An alanine on one of the target's strands stands out at this site, because it offers the binder bare backbone to hydrogen-bond with. Just beyond it lies a loop carrying aspartates and leucines, followed by an acidic helix. The target is a TrkA-N domain-containing protein from Halobacteria, possibly just one domain of it, and the binder is a nanobody.

Target sequence: MADISAIVAGPDAEDLAGELESHDVAVSHIDGAVTGGTLDDAGIDDAALFVLTDLTEATGIAVAKERNPDVRAIVYATETLPEFAKGQTDLAVDPDLLSAAVVADELVADA

Starting nanobody: DVQLVESGGGLVQPGGSLRLSCAASESIDSPDAMAWYRQGPGEQRELVAVILGNWLTYYADSVKGRFTISRDNAKNMVYLLMSNLRPEDTAVYYCNRNPRDPWGQGTQVTVSS

Modelled complex:
Amino acid sequence: MADISAIVAGPDAEDLAGELESHDVAVSHIDGAVTGGTLDDAGIDDAALFVLTDLTEATGIAVAKERNPDVRAIVYATETLPEFAKGQTDLAVDPDLLSAAVVADELVADA
Amino acid sequence: DVQLVESGGGLVQPGGSLRLSCAASESIDSPDAMAWYRQGPGEQRELVAVILGNWLTYYADSVKGRFTISRDNAKNMVYLLMSNLRPEDTAVYYCNRNPRDPWGQGTQVTVSS
Repeated sequence: MADISAIVAGPDAEDLAGELESHDVAVSHIDGAVTGGTLDDAGIDDAALFVLTDLTEATGIAVAKERNPDVRAIVYATETLPEFAKGQTDLAVDPDLLSAAVVADELVADA
Repeated sequence: DVQLVESGGGLVQPGGSLRLSCAASESIDSPDAMAWYRQGPGEQRELVAVILGNWLTYYADSVKGRFTISRDNAKNMVYLLMSNLRPEDTAVYYCNRNPRDPWGQGTQVTVSS
């Protein structure tokens, strides 16, 4: 089984989850609100990566870091990262800049 | 919105080196990706290098091993160190956070024998 687990929260039109899974990353999805409850259900305590694609849920970054201070928080979205989230986000990448395949490859190589 | 000003271009012989600089008008926070692009004569603008946060780098195959992207967030600067330059590297070089943001004037690099 995969040594790395990730959570993908929000729409995944670029199929970043599929690209991560091709590298044997176990991916859990949050389709709605990013809360302590939904993060716990998705396995935040053991996750190496938390990927957010819906910036209306950007406050979920802080909740994820509170639950797991070691998780890497990645924003994969076309919108500008809100100022309040910048200090807790490890990486913000626009899908128009780098494809999901490239991002997944780089994230796994670093993990 | 961040305003980005490119500099450091010039005329150089093949095999030479240049370091390009990108000055940001406001803080470039560590989570934001920063990128260098280039546009050669009659070509579309193409991605050259990306620095992801402060620690991951991505390079187009055509420049891999020759170019190095770096950033200094304290100075609001992004750099592109270009080595072993070739005539096909001749282009206007632009820095940007993402392709939908306004483009600066760029900095011309000309590699000629």

All structures and binding changes here are computational predictions, not experimental observations. Numbering runs sequentially along each chain, with no antibody scheme, and mutations are always in the binder.

At the start, Pro31 and Ala33 in CDR1 pair their backbones with that alanine, target Ala92. CDR2 covers the target's Val93, Leu97, Leu98 and helix, while Arg100 in CDR3 forms salt bridges with target Asp94 and Asp96. This is the first working design.

## Variant 1: positions 33, 58 and 99

With Ala33 to Val, Tyr58 to Arg and Pro99 to Arg, computed binding goes down. Originally, Ala33 pairs with the target strand, Tyr58 rests on target Leu98 and Val102, and Pro99 meets target Asp96. Putting a charge against that hydrophobic pair may be costly, but the variant has no reliable pose and any of the mutations could be responsible.

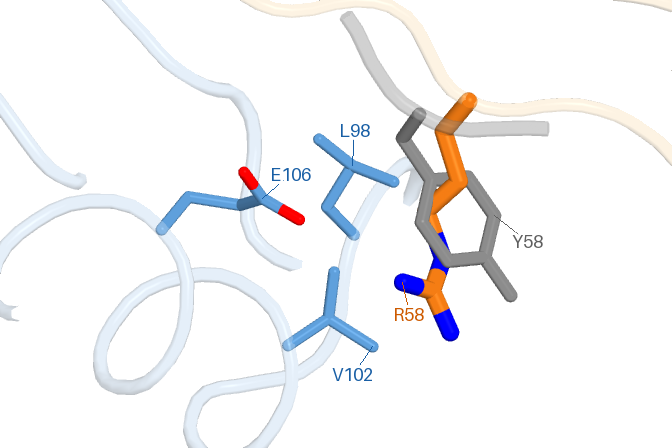
Tyr58 to Arg, with the old side chain gray, the new one orange, and target Leu98, Val102 and Glu106 blue. Only one of the repeated predictions is pictured each time, with dashes for its possible hydrogen bonds; the description keeps to bonds found in a majority of the models.

## Variant 2: positions 29, 58 and 99

Asp29 to Trp, Tyr58 to Val and Pro99 to Phe make predicted binding much weaker. Tryptophan cannot keep the salt bridge from Asp29 to target Lys86, and valine offers the hydrophobic patch less surface than tyrosine. Both are plausible costs, though the new complex is too uncertain to inspect.

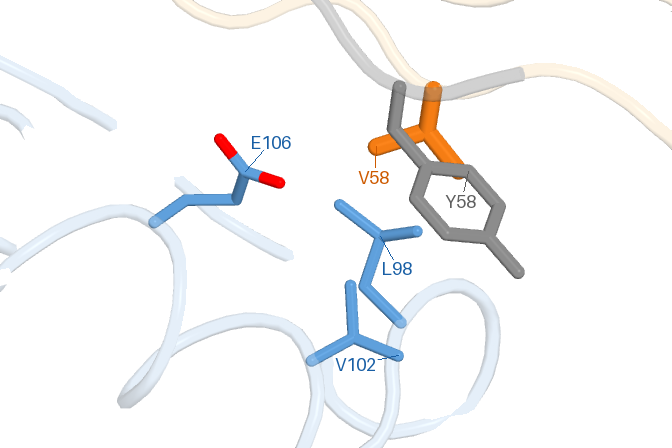
Tyr58 to Val beside target Leu98, Val102 and Glu106.

## Variant 3: position 30

Ser30 to Pro, in CDR1, is predicted to be harmless, ranking about level with the start. The serine only grazes target Asp90 and the proline makes no lasting contact, so little seems to be at stake. The working design keeps its serine.

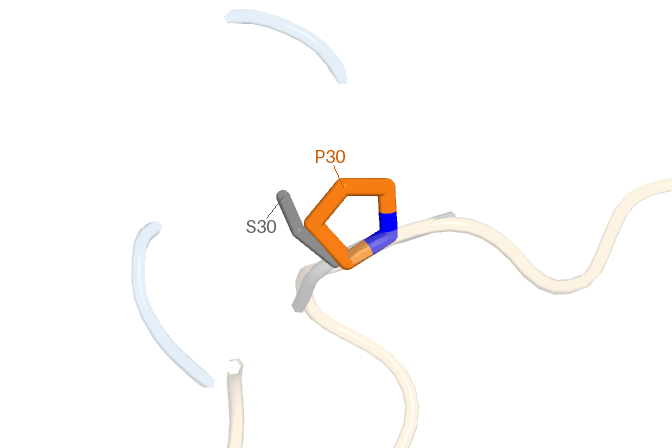
Ser30 to Pro, with no target residue near enough to draw.

## Variant 4: positions 30, 32 and 99

Combining Ser30 to Pro, Asp32 to Glu and Pro99 to Asp sends computed binding up. Where Asp32 hardly reaches target Ala92, the longer Glu32 hydrogen-bonds to the backbone of target Leu81. Pro30 again has no stable contact, and Asp99 only brushes target Asp96, which the proline leaned on.

Elsewhere, binder Trp55 gains a hydrogen bond to target Asp110, and binder Asn98 bonds to the backbone of target Ala92 and settles against Val93. Arg100 gives up its packing with target Thr78 and its salt bridge to Asp96. A better fit along the strand may outweigh those losses, but no single mutation can take the credit. All three enter the working design.

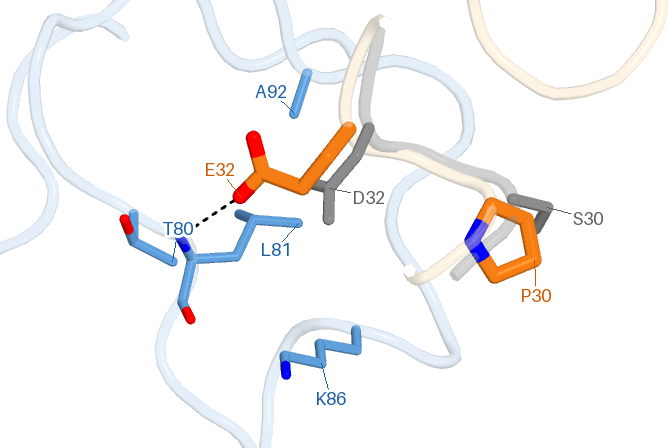
Asp32 to Glu and Ser30 to Pro, with target Thr80, Leu81, Lys86 and Ala92.

## Variant 5: positions 29, 35 and 58

Asp29 to Tyr, Ala35 to Gly and Tyr58 to Val together rank far lower than the new working design. Position 29 loses its salt bridge and packing with target Lys86, and position 35 its faint contact with target Leu97, which framework Tyr37 now touches. Val58 still reaches target Leu98 and Val102. The lost charge pair, the smaller side chain at 58 and a more flexible backbone at 35 could each contribute.

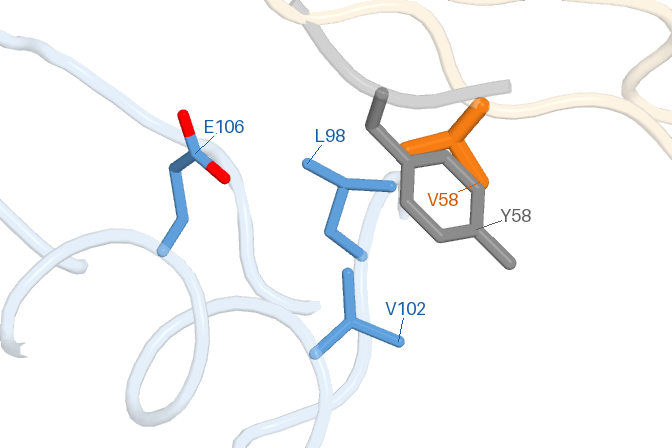
Tyr58 to Val, shown with target Leu98, Val102 and Glu106.

## Variant 6: positions 33, 55 and 100

Predicted affinity is much lower with Ala33 to Tyr, Trp55 to Arg and Arg100 to Asn. In the working design, Ala33 pairs with the strand, Trp55 lies against target Arg72 and Leu91, and Arg100 links target Asp94 to the backbone of Ala77, Thr78 and Glu79. No dependable pose emerges, perhaps because all three CDRs are disturbed at once.

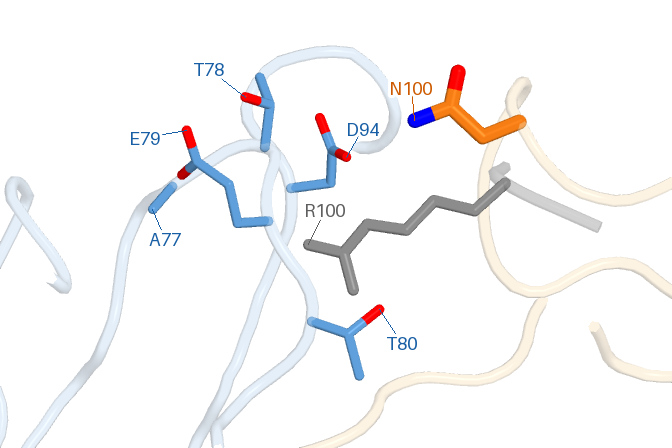
Arg100 to Asn, with the variant laid onto the earlier design's pose, near target Ala77 through Thr80 and Asp94.

## Variant 7: position 98

Asn98 to His, in CDR3, is predicted to be very harmful. The asparagine hydrogen-bonds to the backbone of target Ala92 and Asp94. Histidine instead lies against target Asp94, Asp96 and Leu97, bonding to the Leu97 backbone. Binder Glu32, Ala33 and Trp55 also lose their hydrogen bonds to the target, which suggests that the ring cannot replace the compact amide without shifting the wider interface.

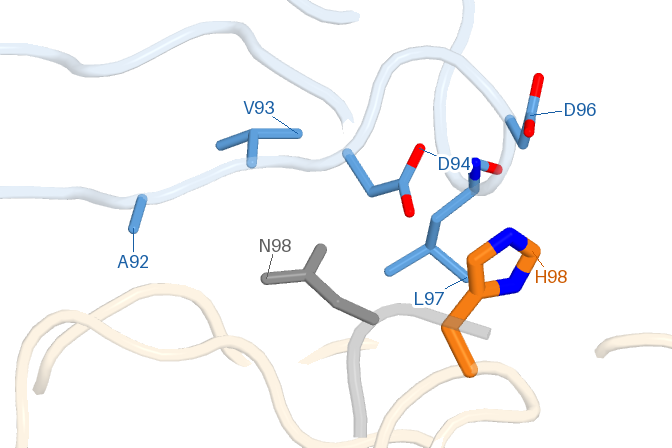
Asn98 to His among target Ala92, Val93, Asp94, Asp96 and Leu97.

## Variant 8: positions 32, 50 and 55

Glu32 to Val, Val50 to Phe and Trp55 to Lys bring computed binding down sharply. They replace the residue bonded to target Leu81, add bulk where Val50 already meets target Leu97 and Leu98, and put a positive charge near target Arg72. Crowding or repulsion is conceivable, but there is no trustworthy pose to check.

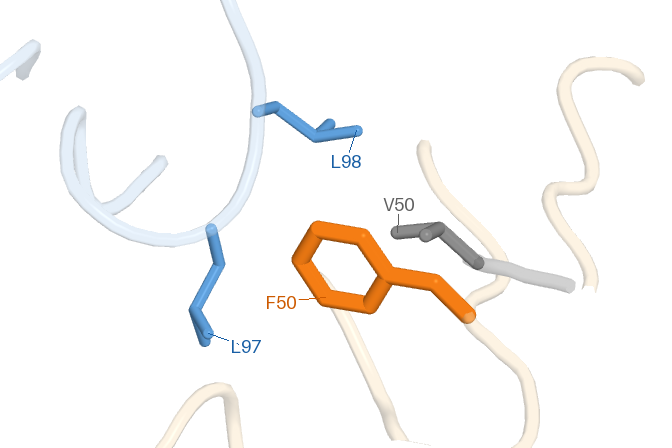
Val50 to Phe next to target Leu97 and Leu98.

## Variant 9: position 56

Leu56 to Tyr alone leaves predicted binding far weaker. This CDR2 leucine sits against Glu106 and Asp110 on the target helix. A longer, rigid ring may not fit there, although the variant cannot be placed well enough to show a clash.

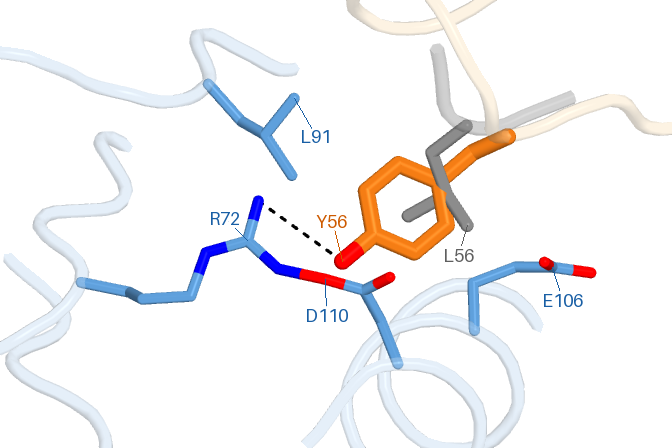
Leu56 to Tyr near target Arg72, Leu91, Glu106 and Asp110.

## Variant 10: position 33

Ala33 to Leu ranks much lower. The alanine's hydrogen bond to target Ala92 uses only backbone, so leucine could in principle keep it, yet no convincing complex results. Backbone pairing brings the chains close and probably leaves little room for a side chain. That would also fit the variants carrying valine and tyrosine here.

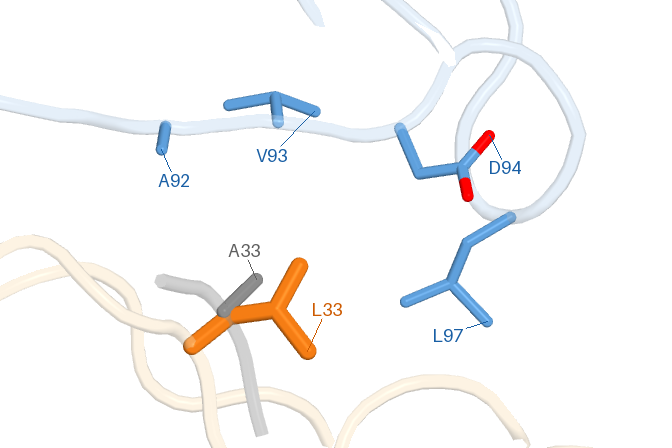
Ala33 to Leu beside target Ala92, Val93, Asp94 and Leu97.

## Variant 11: position 100

With Arg100 to Lys, predicted affinity is far lower. Lysine keeps the salt bridge to target Asp94 and the bond to the Thr78 backbone, but drops those to Ala77 and Glu79. Binder Asn98 also trades its contacts with target Ala92 and Val93 for new ones with Asp94 and Leu97. Charge alone seems insufficient, probably because arginine's broad guanidinium group can bridge partners that a single amine cannot span.

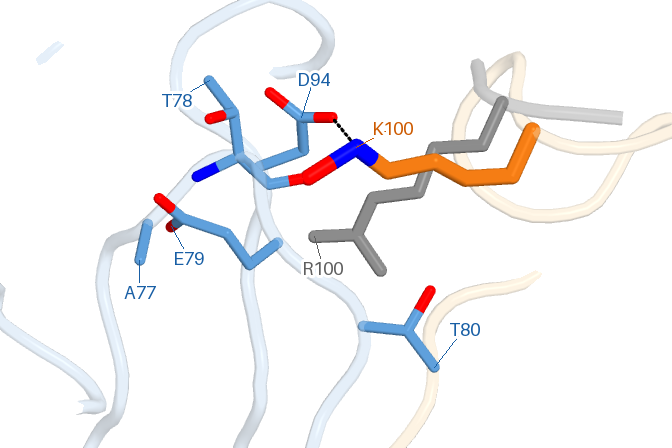
Arg100 to Lys with target Ala77 through Thr80 and Asp94.

## Variant 12: position 58

Computed binding goes down steeply for Tyr58 to Ala. The mutation removes the ring covering target Leu98 and Val102, and the binder's placement becomes uncertain. A large, uncharged surface appears to matter here, consistent with the variants containing arginine or valine.

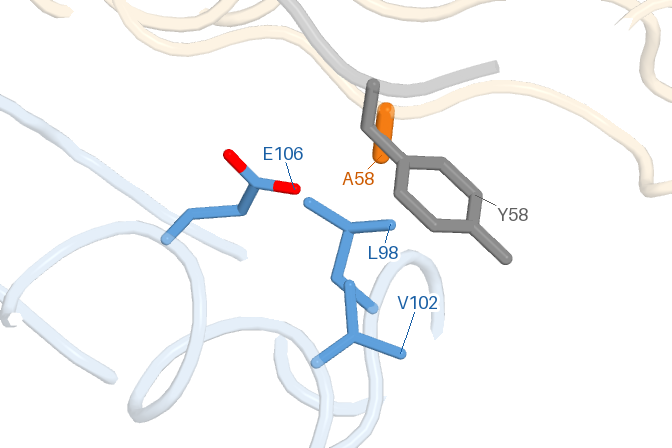
Tyr58 to Ala near target Leu98, Val102 and Glu106.

## Variant 13: positions 52, 98 and 100

The combination of Leu52 to Val, Asn98 to Val and Arg100 to Gly is predicted to be severely harmful. It shortens the side chain touching target Val93 and Leu98, and strips CDR3 of the amide and guanidinium groups at the target backbone. There is no reliable pose, but the outcome agrees with the single mutations at binder positions 98 and 100.

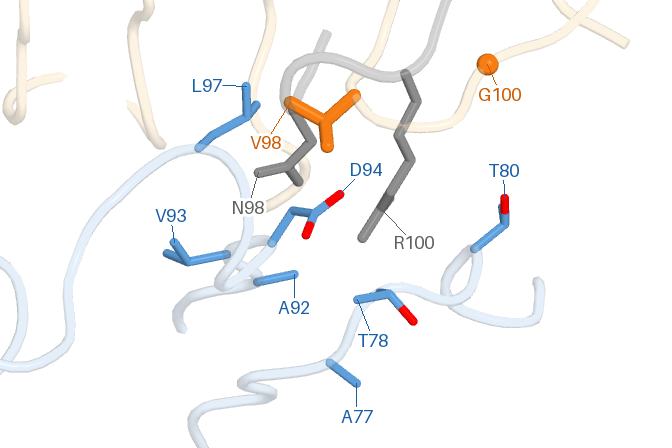
Asn98 to Val and Arg100 to Gly, with target residues including Ala77, Thr78, Ala92 and Asp94.

## Variant 14: position 31

Pro31 to Ser makes predicted binding stronger. Serine keeps the backbone bond to target Ala92 and the packing against Thr89 and Leu91, while giving up proline's contacts with Leu81 and Lys86. The binder also loses the Asp29 salt bridge and the Glu32 hydrogen bond. Meanwhile, Tyr37 comes against target Leu97, and Asp99 against target Asp96 despite their like charges.

These contacts do not clearly explain the gain. Possibly, replacing one of two consecutive prolines lets CDR1 meet the strand with less strain. Ser31 joins the working design.

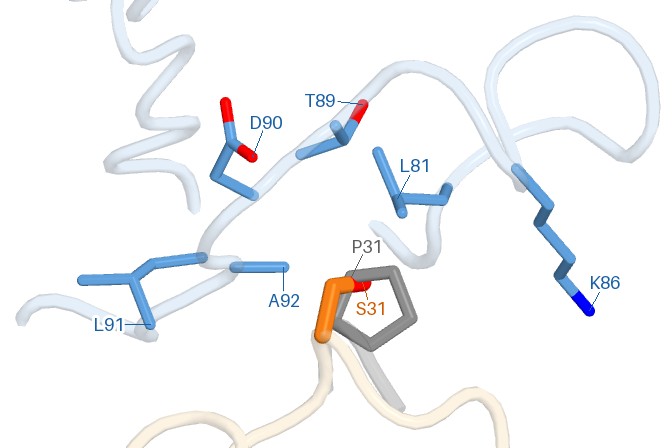
Pro31 to Ser among target Leu81, Lys86 and Thr89 through Ala92.

## Variant 15: positions 29, 55 and 57

Against the updated working design, Asp29 to Arg, Trp55 to Tyr and Thr57 to Ile rank far lower. Arginine brings a like charge toward target Lys86, tyrosine replaces the indole at target Arg72, Leu91 and Asp110, and isoleucine replaces a residue that only skims target Glu106. The pose is uncertain and these effects cannot be separated.

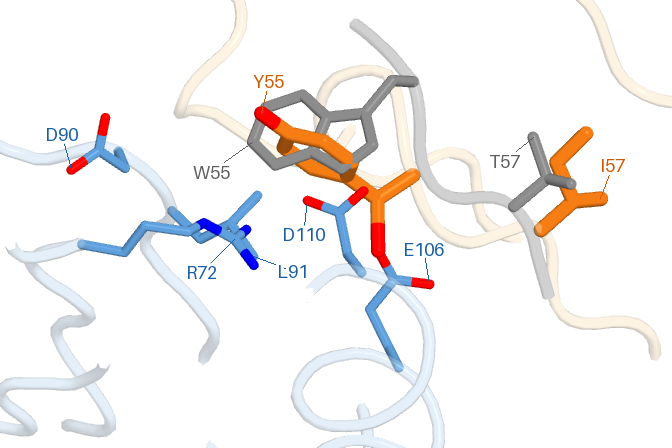
Trp55 to Tyr and Thr57 to Ile, with target Arg72, Asp90, Leu91, Glu106 and Asp110.

## Variant 16: position 29

Asp29 to Glu gives much lower predicted affinity. Both acids rest against target Lys86, so the local contacts do not account for it. Farther away, Tyr37 leaves target Leu97 and Asp99 leaves target Asp96, hinting that the extra methylene changes how the binder sits.

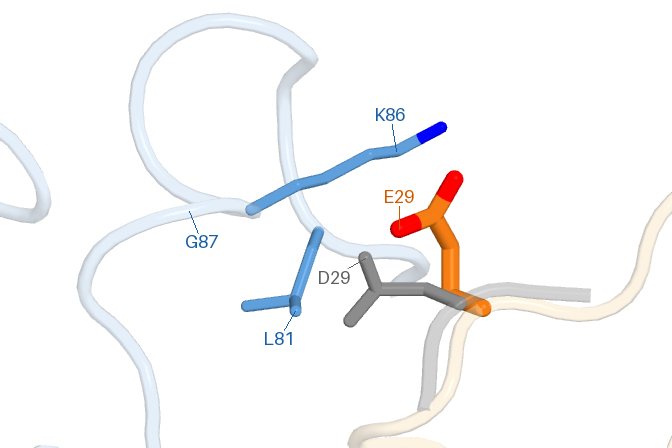
Asp29 to Glu beside target Leu81, Lys86 and Gly87.

## Variant 17: position 55

After Trp55 to Asn, predicted binding is much weaker. Tryptophan lies against target Arg72 and Leu91 and hydrogen-bonds to Asp110, whereas asparagine holds no consistent contact. Tyr37 also loses target Leu97, and binder Asn98 loses target Ala92 and Val93. Asparagine can donate a hydrogen bond too, but it apparently lacks the indole's reach and flat surface.

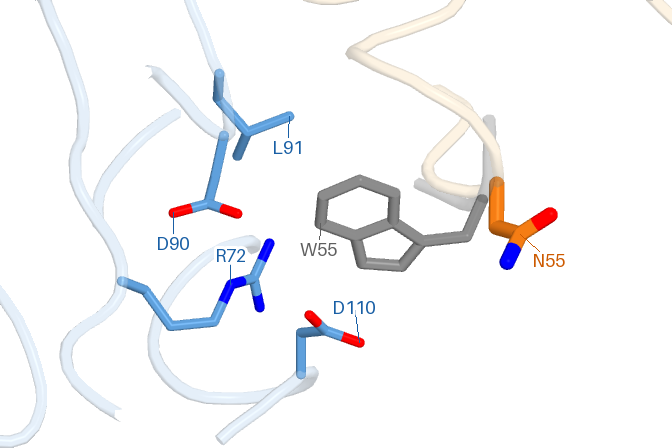
Trp55 to Asn near target Arg72, Asp90, Leu91 and Asp110.

## The resulting design

The best design overall is variant 14, which ranks far higher than the start. It carries Ser30 to Pro, Pro31 to Ser, Asp32 to Glu and Pro99 to Asp, and its interface is predicted with confidence.

Final nanobody: DVQLVESGGGLVQPGGSLRLSCAASESIDPSEAMAWYRQGPGEQRELVAVILGNWLTYYADSVKGRFTISRDNAKNMVYLLMSNLRPEDTAVYYCNRNDRDPWGQGTQVTVSS

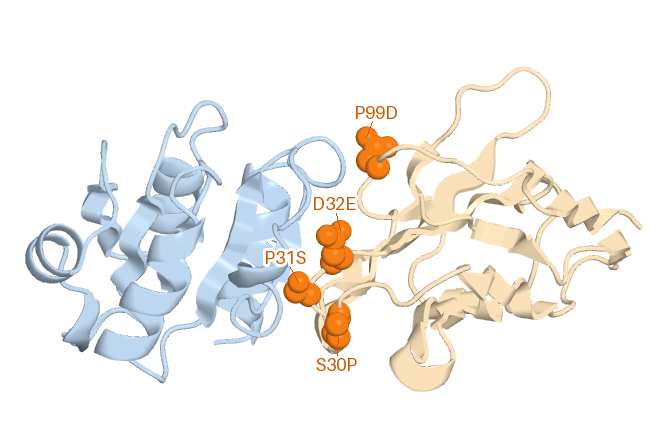
The whole final complex, with the target pale blue, the binder pale orange and the side chains that differ from the start as orange spheres.

## What this target wants from a binder

The predictions favor a binder that reads the target's backbone closely. Binder positions 31 and 33 pair with target Ala92, with serine preferred over proline at 31, at least next to Pro30, and a small alanine at 33. In CDR3, they favor the compact amide of Asn98 along the same strand, and arginine specifically at 100, joining target Asp94 to the backbone of Ala77 through Glu79.

Beside this polar core, the preferred design covers target Val93, Leu97, Leu98 and Val102 with hydrophobic side chains: Tyr37 and Leu47 from the framework, and Val50, Leu52 and Tyr58 from CDR2. Of these, only Tyr58 is tested alone. At the helix, the predictions favor tryptophan at 55 and leucine at 56, and next to target Lys86 they favor aspartate at 29.

The changes to avoid, by these predictions, are added bulk at binder positions 33, 56 and 98 and loss of the large rings at 55 and 58. Even keeping the charge is no guarantee, as lysine at 100 and glutamate at 29 show. The computed gains come from mutations within positions 30 to 32 and 99 that leave the backbone pairing and the anchoring side chains in place.